# A phosphopantetheinyl transferase domain and an antibody Fv: edits in question and answer

What sits at the centre of this site? A proline on a helix, touched by both antibody chains at once, with greasy side chains, a lysine and glutamates around it. The target is a 4'-phosphopantetheinyl transferase domain-containing protein from Candidatus Kaiserbacteria. The binder is an antibody Fv, its residues marked H: (heavy) or L: (light). Every structure and outcome here is computed; no laboratory measurement of affinity supports any of them.

Target sequence: MNIGIDIVRISRVEEMLRDPVRAGEVFAPEEMTADIQTMAGRFAAKEAYFKAVGEKRDWKSVLVLKHEGGMPYLVCPEENRAKVSISHDGDYATAIVLIE

Starting design: VH: EVQLVESGGGLVQPGGSLRLSCAASGFTISDYLMSWVRQAPGKGLEWVSVILFEDFIFYADSVKGRFTISRHNSKNTLYLQMNSLRAEDTAVYYCARVPNAHYVWGQGTTVTVSS VL: DIVMTQSPSFLSASVGDRVTITCRASQGVSLYLAWYQQKPGKAPKLLIYAISHLQSGVPSRFSGSGSGTEFTLTISSLQPEDFATYYCQQSYDLSSITFGQGTKLEIK

A model of the two together, with the target as the first chain:
Amino acid sequence: MNIGIDIVRISRVEEMLRDPVRAGEVFAPEEMTADIQTMAGRFAAKEAYFKAVGEKRDWKSVLVLKHEGGMPYLVCPEENRAKVSISHDGDYATAIVLIE
Amino acid sequence: EVQLVESGGGLVQPGGSLRLSCAASGFTISDYLMSWVRQAPGKGLEWVSVILFEDFIFYADSVKGRFTISRHNSKNTLYLQMNSLRAEDTAVYYCARVPNAHYVWGQGTTVTVSS
Amino acid sequence: DIVMTQSPSFLSASVGDRVTITCRASQGVSLYLAWYQQKPGKAPKLLIYAISHLQSGVPSRFSGSGSGTEFTLTISSLQPEDFATYYCQQSYDLSSITFGQGTKLEIK
Repeated sequence: MNIGIDIVRISRVEEMLRDPVRAGEVFAPEEMTADIQTMAGRFAAKEAYFKAVGEKRDWKSVLVLKHEGGMPYLVCPEENRAKVSISHDGDYATAIVLIE
Repeated sequence: EVQLVESGGGLVQPGGSLRLSCAASGFTISDYLMSWVRQAPGKGLEWVSVILFEDFIFYADSVKGRFTISRHNSKNTLYLQMNSLRAEDTAVYYCARVPNAHYVWGQGTTVTVSS
Repeated sequence: DIVMTQSPSFLSASVGDRVTITCRASQGVSLYLAWYQQKPGKAPKLLIYAISHLQSGVPSRFSGSGSGTEFTLTISSLQPEDFATYYCQQSYDLSSITFGQGTKLEIK
């Protein structure tokens, strides 16, 4: 059982989204929305995922999506063994990833 | 109910211009990645363009420099301005919303480029 | 550009058959592989995203698999409503989203 956590400044992700080439290297079309807090949470979730796996992987080796109820989930090689929770407050977003 | 309705297709001569519209209802287009995809008669699907913000836009190489994607948020409408049209641009043009796992497509509008 | 090549381009099958369609990418596309179904005169319908995840409302007889550059769509028991054209799509390169040329599935 491995755990990763990450915190990111929302403005950093907002700046990245204004560079479409850079954003396209990190996010799939399915992940993209104009809601910057959501995008910052997804960025933090990918960082937390890499920490939980124990190695840096391709940004696009994991998708961070939401169920209709708004609950985040990961699409990744670890499948349903990988769980994620995302939160944001003020200028920051944070995510925790657990791999069983 | 989420819906996309394309319009503005028609017959146009080579070198001409045409503007396609895609009216959205049930959601706000400025919140989502929006796309144009086309399909020539009897052929497969070809991606044309995507937009998220006014400075977050990509075009397929086949249309770059000739087509412009845009939107008017107050009208909740996506546009495709097509200039310098060629015979190979003849197709049904679809607009699409690209959300998490809930793709929404319009029914398409037909563009015919012919002498 | 990432070229997507489907095999076969045309397939004739009977109701109840197991059908497999293959998609080959000219380079790796990671998880960024989707399958669409299109019936004549209709817009495409998403079946599968991220290689193997069924879109909501898609029957469980549809499944997807593969990795790297080789991917398959399988229909375990063909139904009358499954006669359509199928497309794979990659979105790995957002600046150059591409589709396979299509596989037309017809009733035998």

Numbering runs sequentially along each chain. The proline is target Pro29, met in the starting model by H:Leu33, H:Val98, L:Ser91 and L:Leu94. The starting design is the first working design, and each trial is compared with the working design of its moment.

## Trial 1: H:L52I

True or false: compared with the working design, H:L52I, in CDR-H2, changes binding to the target very little.

Prediction: False; binding deteriorates greatly, and the working design stays. H:Leu52 lies against target Met32, Thr33 and Ala34. With isoleucine the model finds no pose it can trust, so no new contacts can be read. Both side chains are greasy and alike in size, so the contacts leave the size of this loss unexplained.

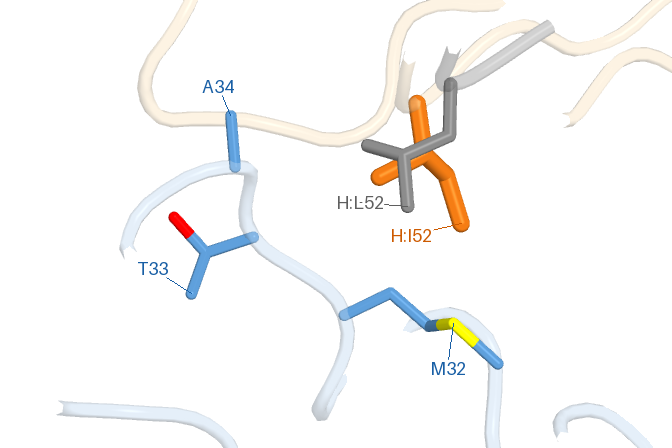
Close-up of H:L52I, with the old side chain in gray, the new one in orange, and target Met32, Thr33 and Ala34 in blue. Dashes in these pictures mark polar contacts in a single prediction; the discussion ignores those that don't recur across predictions.

## Trial 2: L:A50W

Would you expect L:A50W, in CDR-L2, to help this binder engage the target?

Prediction: No, it should hinder engagement, and the edit is not kept. L:Ala50 only grazes target Leu63 and Val75. L:Trp50 covers both plus Leu65, and packs against and hydrogen-bonds to Glu30. Elsewhere, H:Asp31 loses its backbone bond to Ala34, H:Phe53 leaves Ala34 for Leu17, and L:Ser30 loses its bond to the Lys60 backbone. Perhaps the bulk of tryptophan disturbs more than it adds.

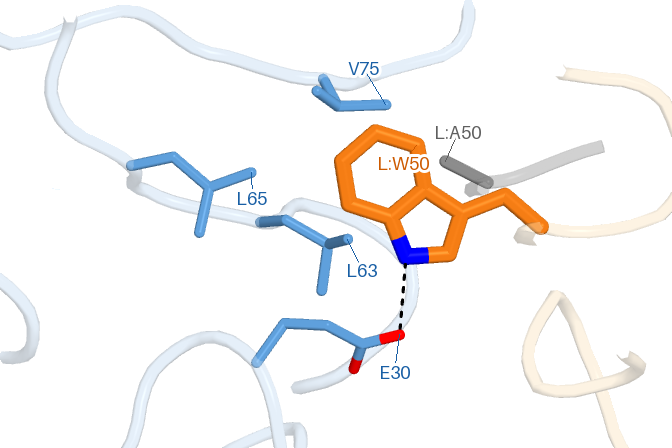
Close-up of L:A50W with target Glu30, Leu63, Leu65 and Val75.

## Trial 3: H:D31V + H:F56T + H:F58T

If H:D31V in CDR-H1 and H:F56T + H:F58T in CDR-H2 were the only differences from the working design, would binding remain the same?

Prediction: No, it would decrease greatly; the working design stays. H:Asp31 uses its backbone to bond with target Thr33 and Ala34. H:Phe56 packs against Pro20, Ala23 and Met32, and H:Phe58 against Pro20 and Val21. The edited version has no reliable pose. Losing two large aromatic rings from a greasy patch is a likely reason, though the trial cannot separate the three edits.

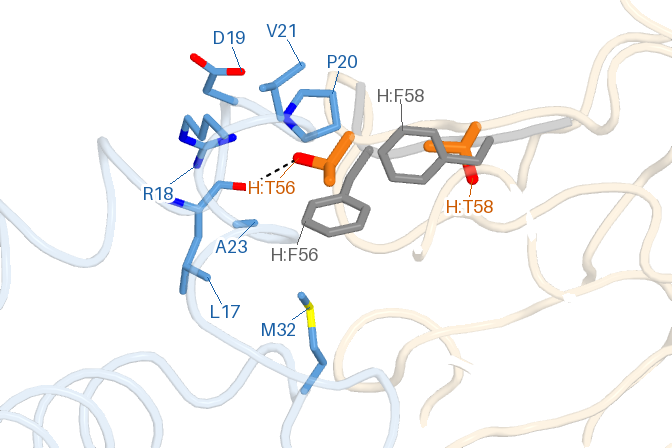
Close-up of H:F56T and H:F58T with target residues including Pro20, Val21, Ala23 and Met32.

## Trial 4: L:L31F

Classify the effect of L:L31F, in CDR-L1, on interface affinity: enhancing, neutral, or detrimental?

Prediction: Neutral; the working design is unchanged. L:Leu31 rests on target Ser61, Val62 and Val75. L:Phe31 keeps Ser61 and Val75, gives up Val62, and reaches Leu63, Cys76 and Pro77. One greasy side chain replaces another, which may be why little shifts, even with the wider reach.

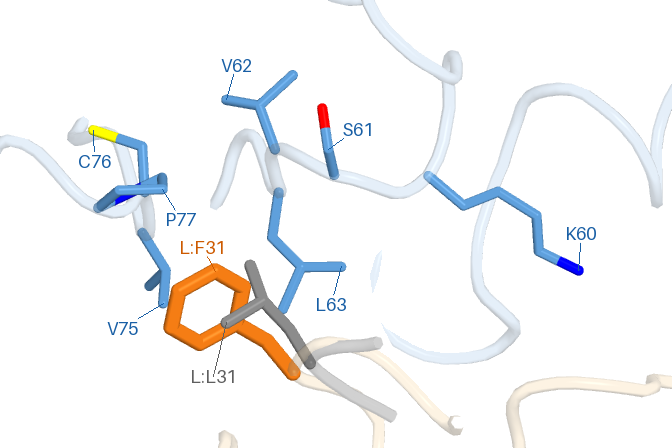
Close-up of L:L31F with target residues including Ser61, Val62, Leu63, Val75 and Pro77.

## Trial 5: L:S30F + L:L31W + L:L94F

Does binding survive L:S30F + L:L31W in CDR-L1 and L:L94F in CDR-L3 intact?

Prediction: Yes, and it improves; this becomes the working design. L:Ser30 gives up a side-chain bond to the target Lys60 backbone, while L:Phe30 packs on Asp58, Lys60 and Ser61. L:Trp31 spans Leu63, Val75, Cys76 and Pro77 and bonds to the Ser61 backbone. Position 94 widens its contact from Pro29 alone to Gly24, Ala28, Pro29 and Met32. H:Asp31 loses its bond to Thr33. The added aromatic surface probably helps, but the share of each edit is unknown.

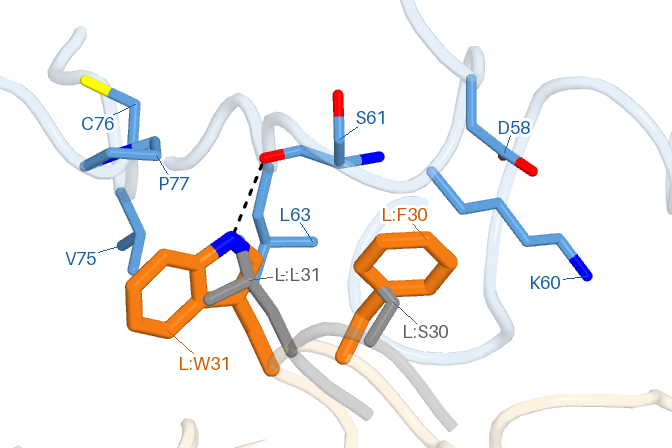
Close-up of L:S30F and L:L31W with target residues including Asp58, Lys60, Ser61, Val75 and Pro77.

## Trial 6: L:D93S

Does L:D93S, in CDR-L3, leave binding unchanged?

Prediction: No, binding goes up, and L:Ser93 joins the working design. L:Asp93 makes slight contact with target Lys60; L:Ser93 makes equally slight contact with Lys60 and Pro29. H:Asn100 gains a hydrogen bond to Arg42, while L:Ser91 loses its packing on Pro29. An acid beside a lysine would normally look favorable, so these small changes do not really explain the gain.

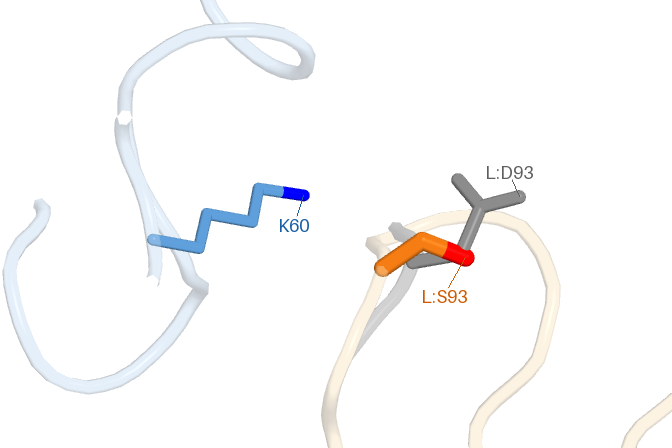
Close-up of L:D93S with target Lys60.

## Trial 7: L:H53Y

True or false: compared with the working design, L:H53Y, in CDR-L2, changes binding to the target very little.

Prediction: True; the working design stays. L:His53 packs on target Val75, and L:Tyr53 does the same while adding Tyr73. Both side chains are aromatic rings holding the same main contact, which may be why the exchange comes out even.

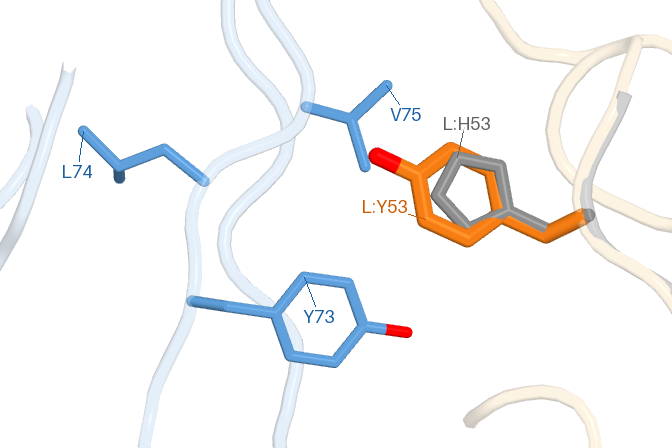
Close-up of L:H53Y with target Tyr73, Leu74 and Val75.

## Trial 8: H:D31H + H:N100H + L:F94R

Would you expect H:D31H in CDR-H1, H:N100H in CDR-H3 and L:F94R in CDR-L3 to help this binder engage the target?

Prediction: No, together they should hinder engagement severely, and none is kept. Beforehand, H:Asp31 pairs backbone to backbone with target Ala34, H:Asn100 bonds to Arg42, and L:Phe94 covers Gly24, Ala28, Pro29 and Met32. Afterwards no dependable pose emerges. Arginine places a charge where a greasy ring was, a plausible cost, but the blame cannot be divided.

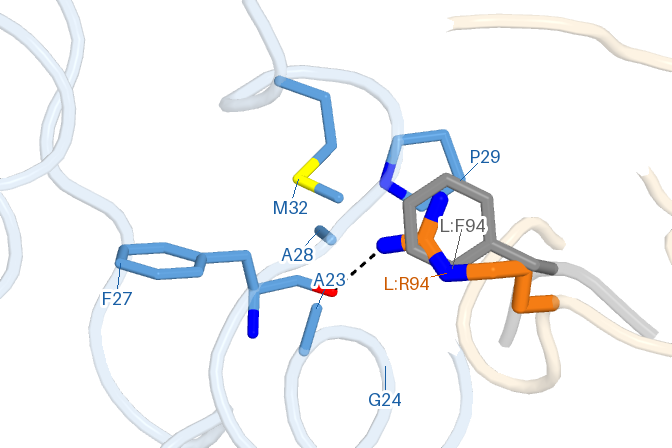
Close-up of L:F94R with target residues including Gly24, Ala28, Pro29 and Met32.

## Trial 9: L:F30H + L:Y49L + L:Y92W

If L:F30H in CDR-L1, L:Y49L in the framework and L:Y92W in CDR-L3 were the only differences from the working design, would binding remain the same?

Prediction: No, it would decrease greatly; the working design stays. L:His30 only skims target Lys60 and Ser61, where L:Phe30 packed on both and on Asp58. L:Leu49 touches Glu30 but loses the bond to Tyr73. L:Trp92 keeps its hold on Lys60 but not the bond to Asp58. New packing by H:His102 on Glu68 and L:Ala50 on Val75 does not make up for it. The lost polar bonds may matter, though no single edit can be blamed.

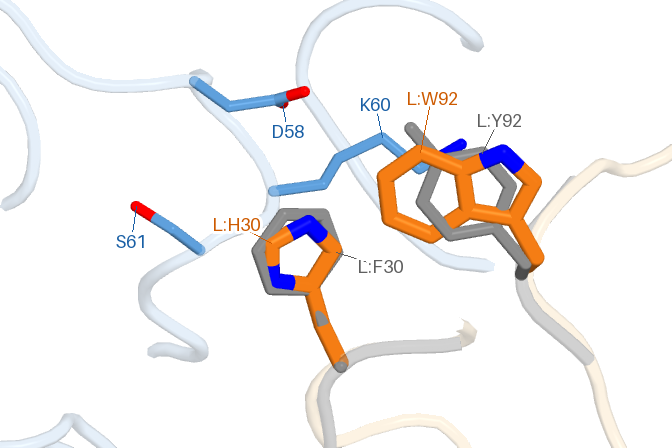
Close-up of L:F30H and L:Y92W with target Asp58, Lys60 and Ser61.

## Trial 10: L:W31I

Classify the effect of L:W31I, in CDR-L1, on interface affinity: enhancing, neutral, or detrimental?

Prediction: Detrimental, and strongly so; tryptophan stays. L:Trp31 bonds to the backbones of target Ser61 and Val75 and packs on Val75, Cys76 and Pro77. L:Ile31 reaches only Leu63 and Val75. Nearby, L:Phe30 loses its packing on Lys60 and Ser61, while H:Leu33 gains Met32. Isoleucine is smaller and its side chain cannot hydrogen-bond, which probably accounts for much of the loss.

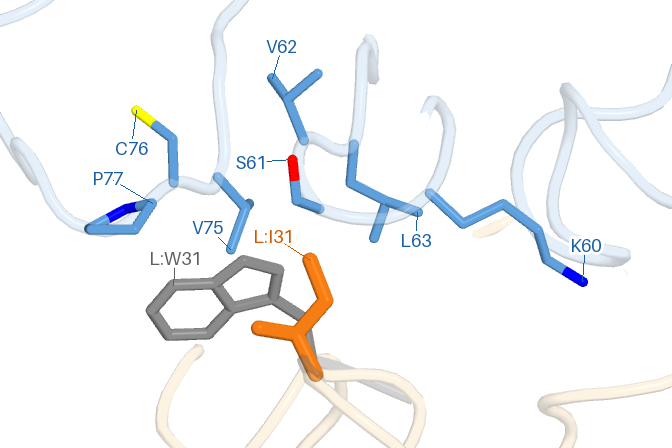
Close-up of L:W31I with target residues including Ser61, Leu63, Val75, Cys76 and Pro77.

## Trial 11: H:F56G + H:P99N + H:N100D

Does binding survive H:F56G in CDR-H2 and H:P99N + H:N100D in CDR-H3 intact?

Prediction: No, it weakens greatly, and the working design stays. H:Phe56 packs on target Pro20, Ala23 and Met32; H:Gly56 merely grazes Pro20. Position 99 keeps a slight touch on Glu30. H:Asp100 turns a hydrogen bond with Arg42 into a salt bridge and adds a backbone bond with Glu30. H:Leu52 loses Thr33 and Ala34. The missing ring at 56 is the likeliest cost, but the edits came together.

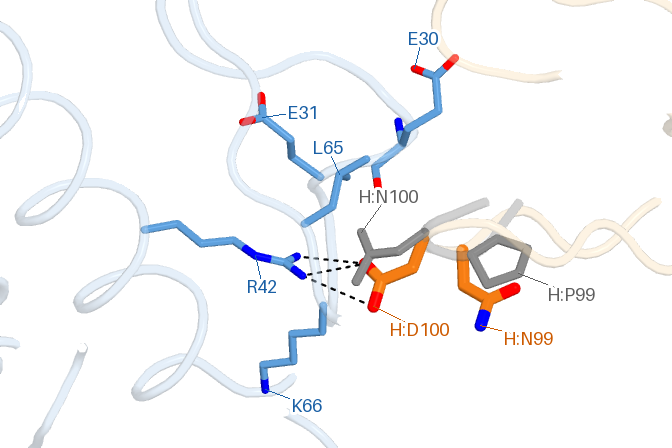
Close-up of H:P99N and H:N100D with target residues including Glu30, Arg42 and Leu65.

## Trial 12: H:N100I

Does H:N100I, in CDR-H3, leave binding unchanged?

Prediction: Yes, unchanged, so asparagine stays. H:Asn100 hydrogen-bonds to target Arg42; H:Ile100 instead packs on Glu30 and Leu65. H:Leu52 gains Met32, and L:Tyr49 loses its bond to Tyr73. Greasy contact with Leu65 may simply stand in for the lost polar bonds.

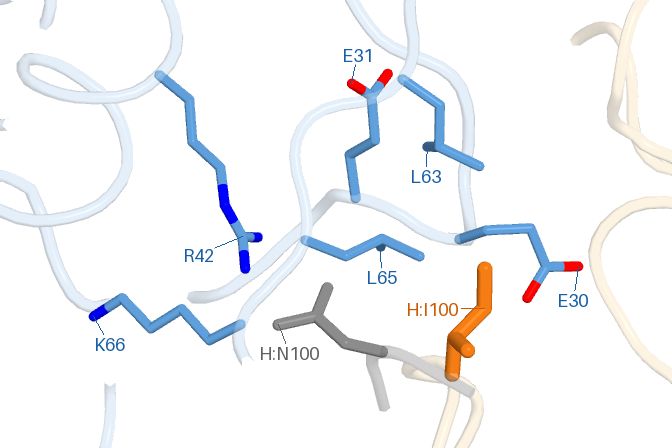
Close-up of H:N100I with target residues including Glu30, Arg42 and Leu65.

## Trial 13: L:A50K

True or false: compared with the working design, L:A50K, in CDR-L2, changes binding to the target very little.

Prediction: False; binding deteriorates greatly, and alanine stays. L:Lys50 packs more fully on target Leu63 and Val75 than L:Ala50, which just brushes them. Yet H:Asn100 loses its bond to Arg42 and L:Tyr49 its bond to Tyr73, while H:Leu52 gains Met32. As with tryptophan here, a larger side chain may disturb its surroundings.

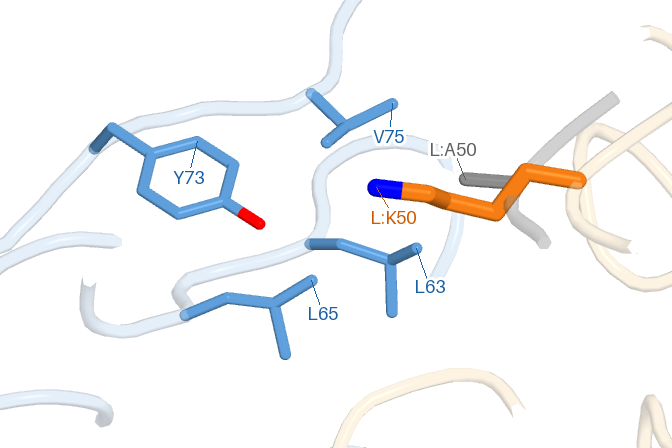
Close-up of L:A50K with target Leu63, Leu65, Tyr73 and Val75.

## Trial 14: L:Y32S

Would you expect L:Y32S, in CDR-L1, to help this binder engage the target?

Prediction: Yes, it should help, and the edit enters the working design. L:Tyr32 packs on target Ala28, Lys60 and Leu63 and bonds to the Lys60 backbone. L:Ser32 drops all that for a hydrogen bond to Glu30. L:Trp31 gains packing on Ser61 but loses its bond to the Val75 backbone; L:Ala50 gains Val75, L:Phe94 loses Ala28, and H:Asn100 loses Arg42. A small polar residue suits a glutamate, but with so much given up, the contacts explain the gain only in part.

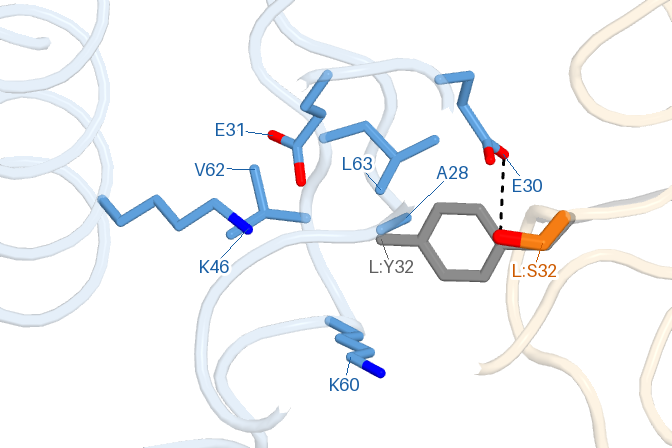
Close-up of L:Y32S with target residues including Ala28, Glu30, Lys60 and Leu63.

## Trial 15: H:F56L + H:N100G + L:W31L

If H:F56L in CDR-H2, H:N100G in CDR-H3 and L:W31L in CDR-L1 were the only differences from the working design, would binding remain the same?

Prediction: No, it would decrease, and the working design stays. H:Leu56 just brushes target Met32, where H:Phe56 also covered Pro20 and Ala23. H:Gly100 trades packing on Leu65 for a faint touch on Glu30. L:Leu31 gains Val62 but loses Cys76, Pro77 and the bond to the Ser61 backbone. H:Asp31, H:Leu33 and L:Phe94 pick up Thr33, Met32 and Ala23. All three side chains shrink, a probable cause that cannot be divided among them.

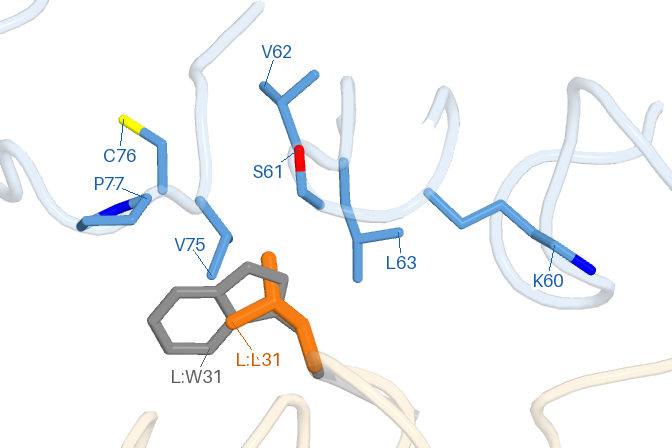
Close-up of L:W31L with target residues including Ser61, Val62, Leu63, Val75 and Pro77.

## Trial 16: H:D55N

Classify the effect of H:D55N, in CDR-H2, on interface affinity: enhancing, neutral, or detrimental?

Prediction: Neutral; the working design stays. H:Asp55 lightly touches target Arg18 and Pro20, and H:Asn55 keeps only the touch on Pro20. With so little contact to begin with, removing the charge probably has little to disturb.

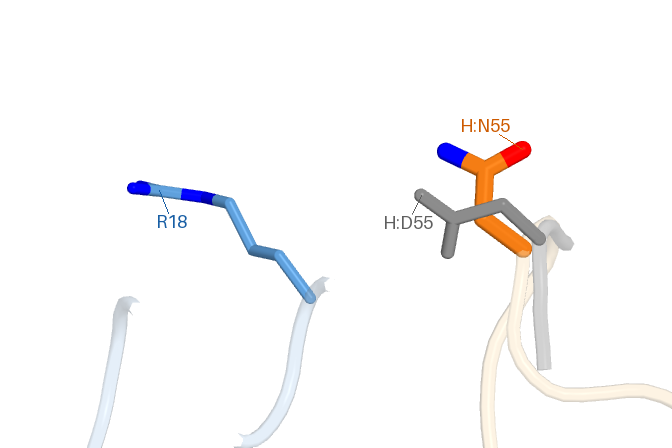
Close-up of H:D55N with target Arg18.

## Trial 17: H:V98G

Does binding survive H:V98G, in CDR-H3, intact?

Prediction: Yes, intact, though with no gain to carry forward. H:Val98 lightly meets target Pro29 and Glu30; H:Gly98 has no lasting contact. H:Pro99 now packs on Pro29 and H:Leu33 on Met32, so neighbors may cover for the missing side chain.

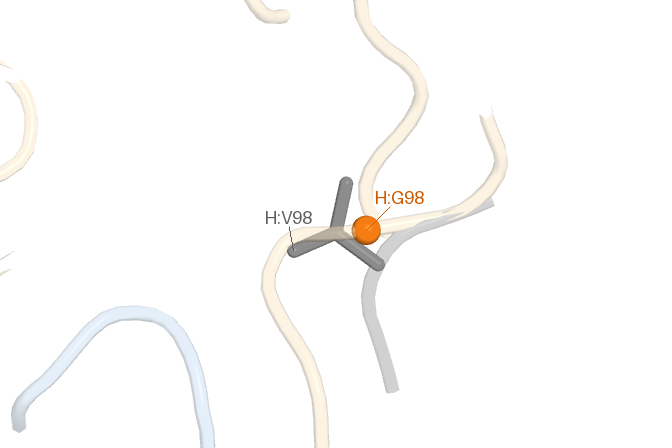
Close-up of H:V98G, with no target residue close enough to be drawn.

## Trial 18: H:L52V + L:W31Y + L:S93H

Do H:L52V in CDR-H2, L:W31Y in CDR-L1 and L:S93H in CDR-L3 leave binding unchanged?

Prediction: Yes, unchanged as a set, and the working design stays. H:Val52 keeps target Met32 but loses Thr33 and Ala34. L:Tyr31 holds the same packing as tryptophan, moving its bond from the Ser61 backbone to that of Cys76. L:His93 packs on Gly24 and bonds to the Val21 backbone. H:Phe58, H:Asn100 and L:Ser56 gain Val21, Arg42 and Glu68. These gains may offset the losses at 52.

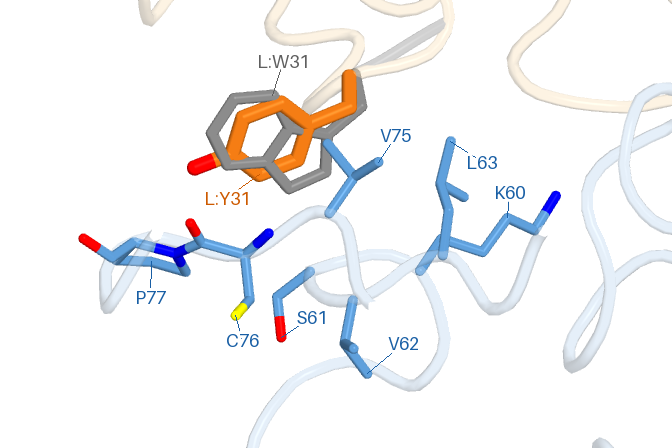
Close-up of L:W31Y with target residues including Ser61, Leu63, Val75, Cys76 and Pro77.

## The overall best design

The best design is the one reached with L:Y32S. It differs from the start by L:S30F, L:L31W, L:Y32S, L:D93S and L:L94F, all in the light chain, and is predicted to bind far better than the start.

Final design: VH: EVQLVESGGGLVQPGGSLRLSCAASGFTISDYLMSWVRQAPGKGLEWVSVILFEDFIFYADSVKGRFTISRHNSKNTLYLQMNSLRAEDTAVYYCARVPNAHYVWGQGTTVTVSS VL: DIVMTQSPSFLSASVGDRVTITCRASQGVFWSLAWYQQKPGKAPKLLIYAISHLQSGVPSRFSGSGSGTEFTLTISSLQPEDFATYYCQQSYSFSSITFGQGTKLEIK

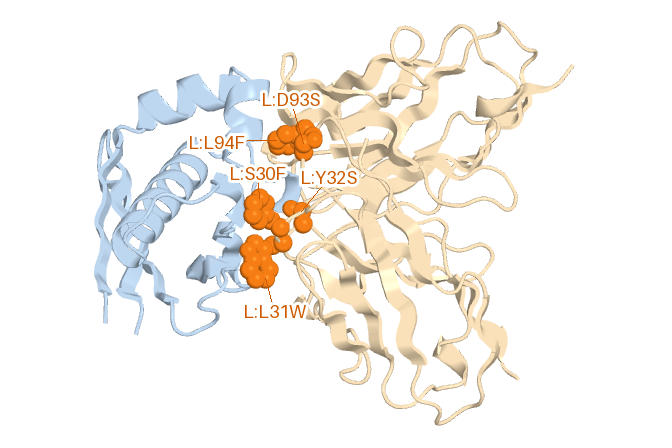
The whole final complex, with the target in pale blue, the binder in pale orange, and the side chains that differ from the start as orange spheres.

## What does this target want from a binder?

The predictions favor a large aromatic at L:31, lying over target Ser61, Leu63, Val75, Cys76 and Pro77. Tryptophan serves well, tyrosine is tolerated within a set, and isoleucine alone costs a great deal. They also favor phenylalanine at H:56 against Pro20, Ala23 and Met32: every set that shrinks it loses, though never in isolation. Phenylalanine at L:30 and L:94 belongs to a winning set, and sets replacing either one lose.

Small residues look best at L:50, where both larger side chains fail, and at L:32, where serine meets Glu30. Serine beats aspartate at L:93, for reasons the contacts leave unclear. Leucine is the safe choice at H:52: isoleucine alone fails badly, although valine passes within a set. L:Tyr49 and L:Tyr92 are worth keeping, with the caution that they were only changed together.

H:55, H:98, H:100 and L:53 each tolerate a single change, so they offer room to vary. What to avoid, on these predictions, is bulk at L:50, lost aromatic surface at L:31 and probably H:56, and, more tentatively, a charge at L:94 beside Pro29.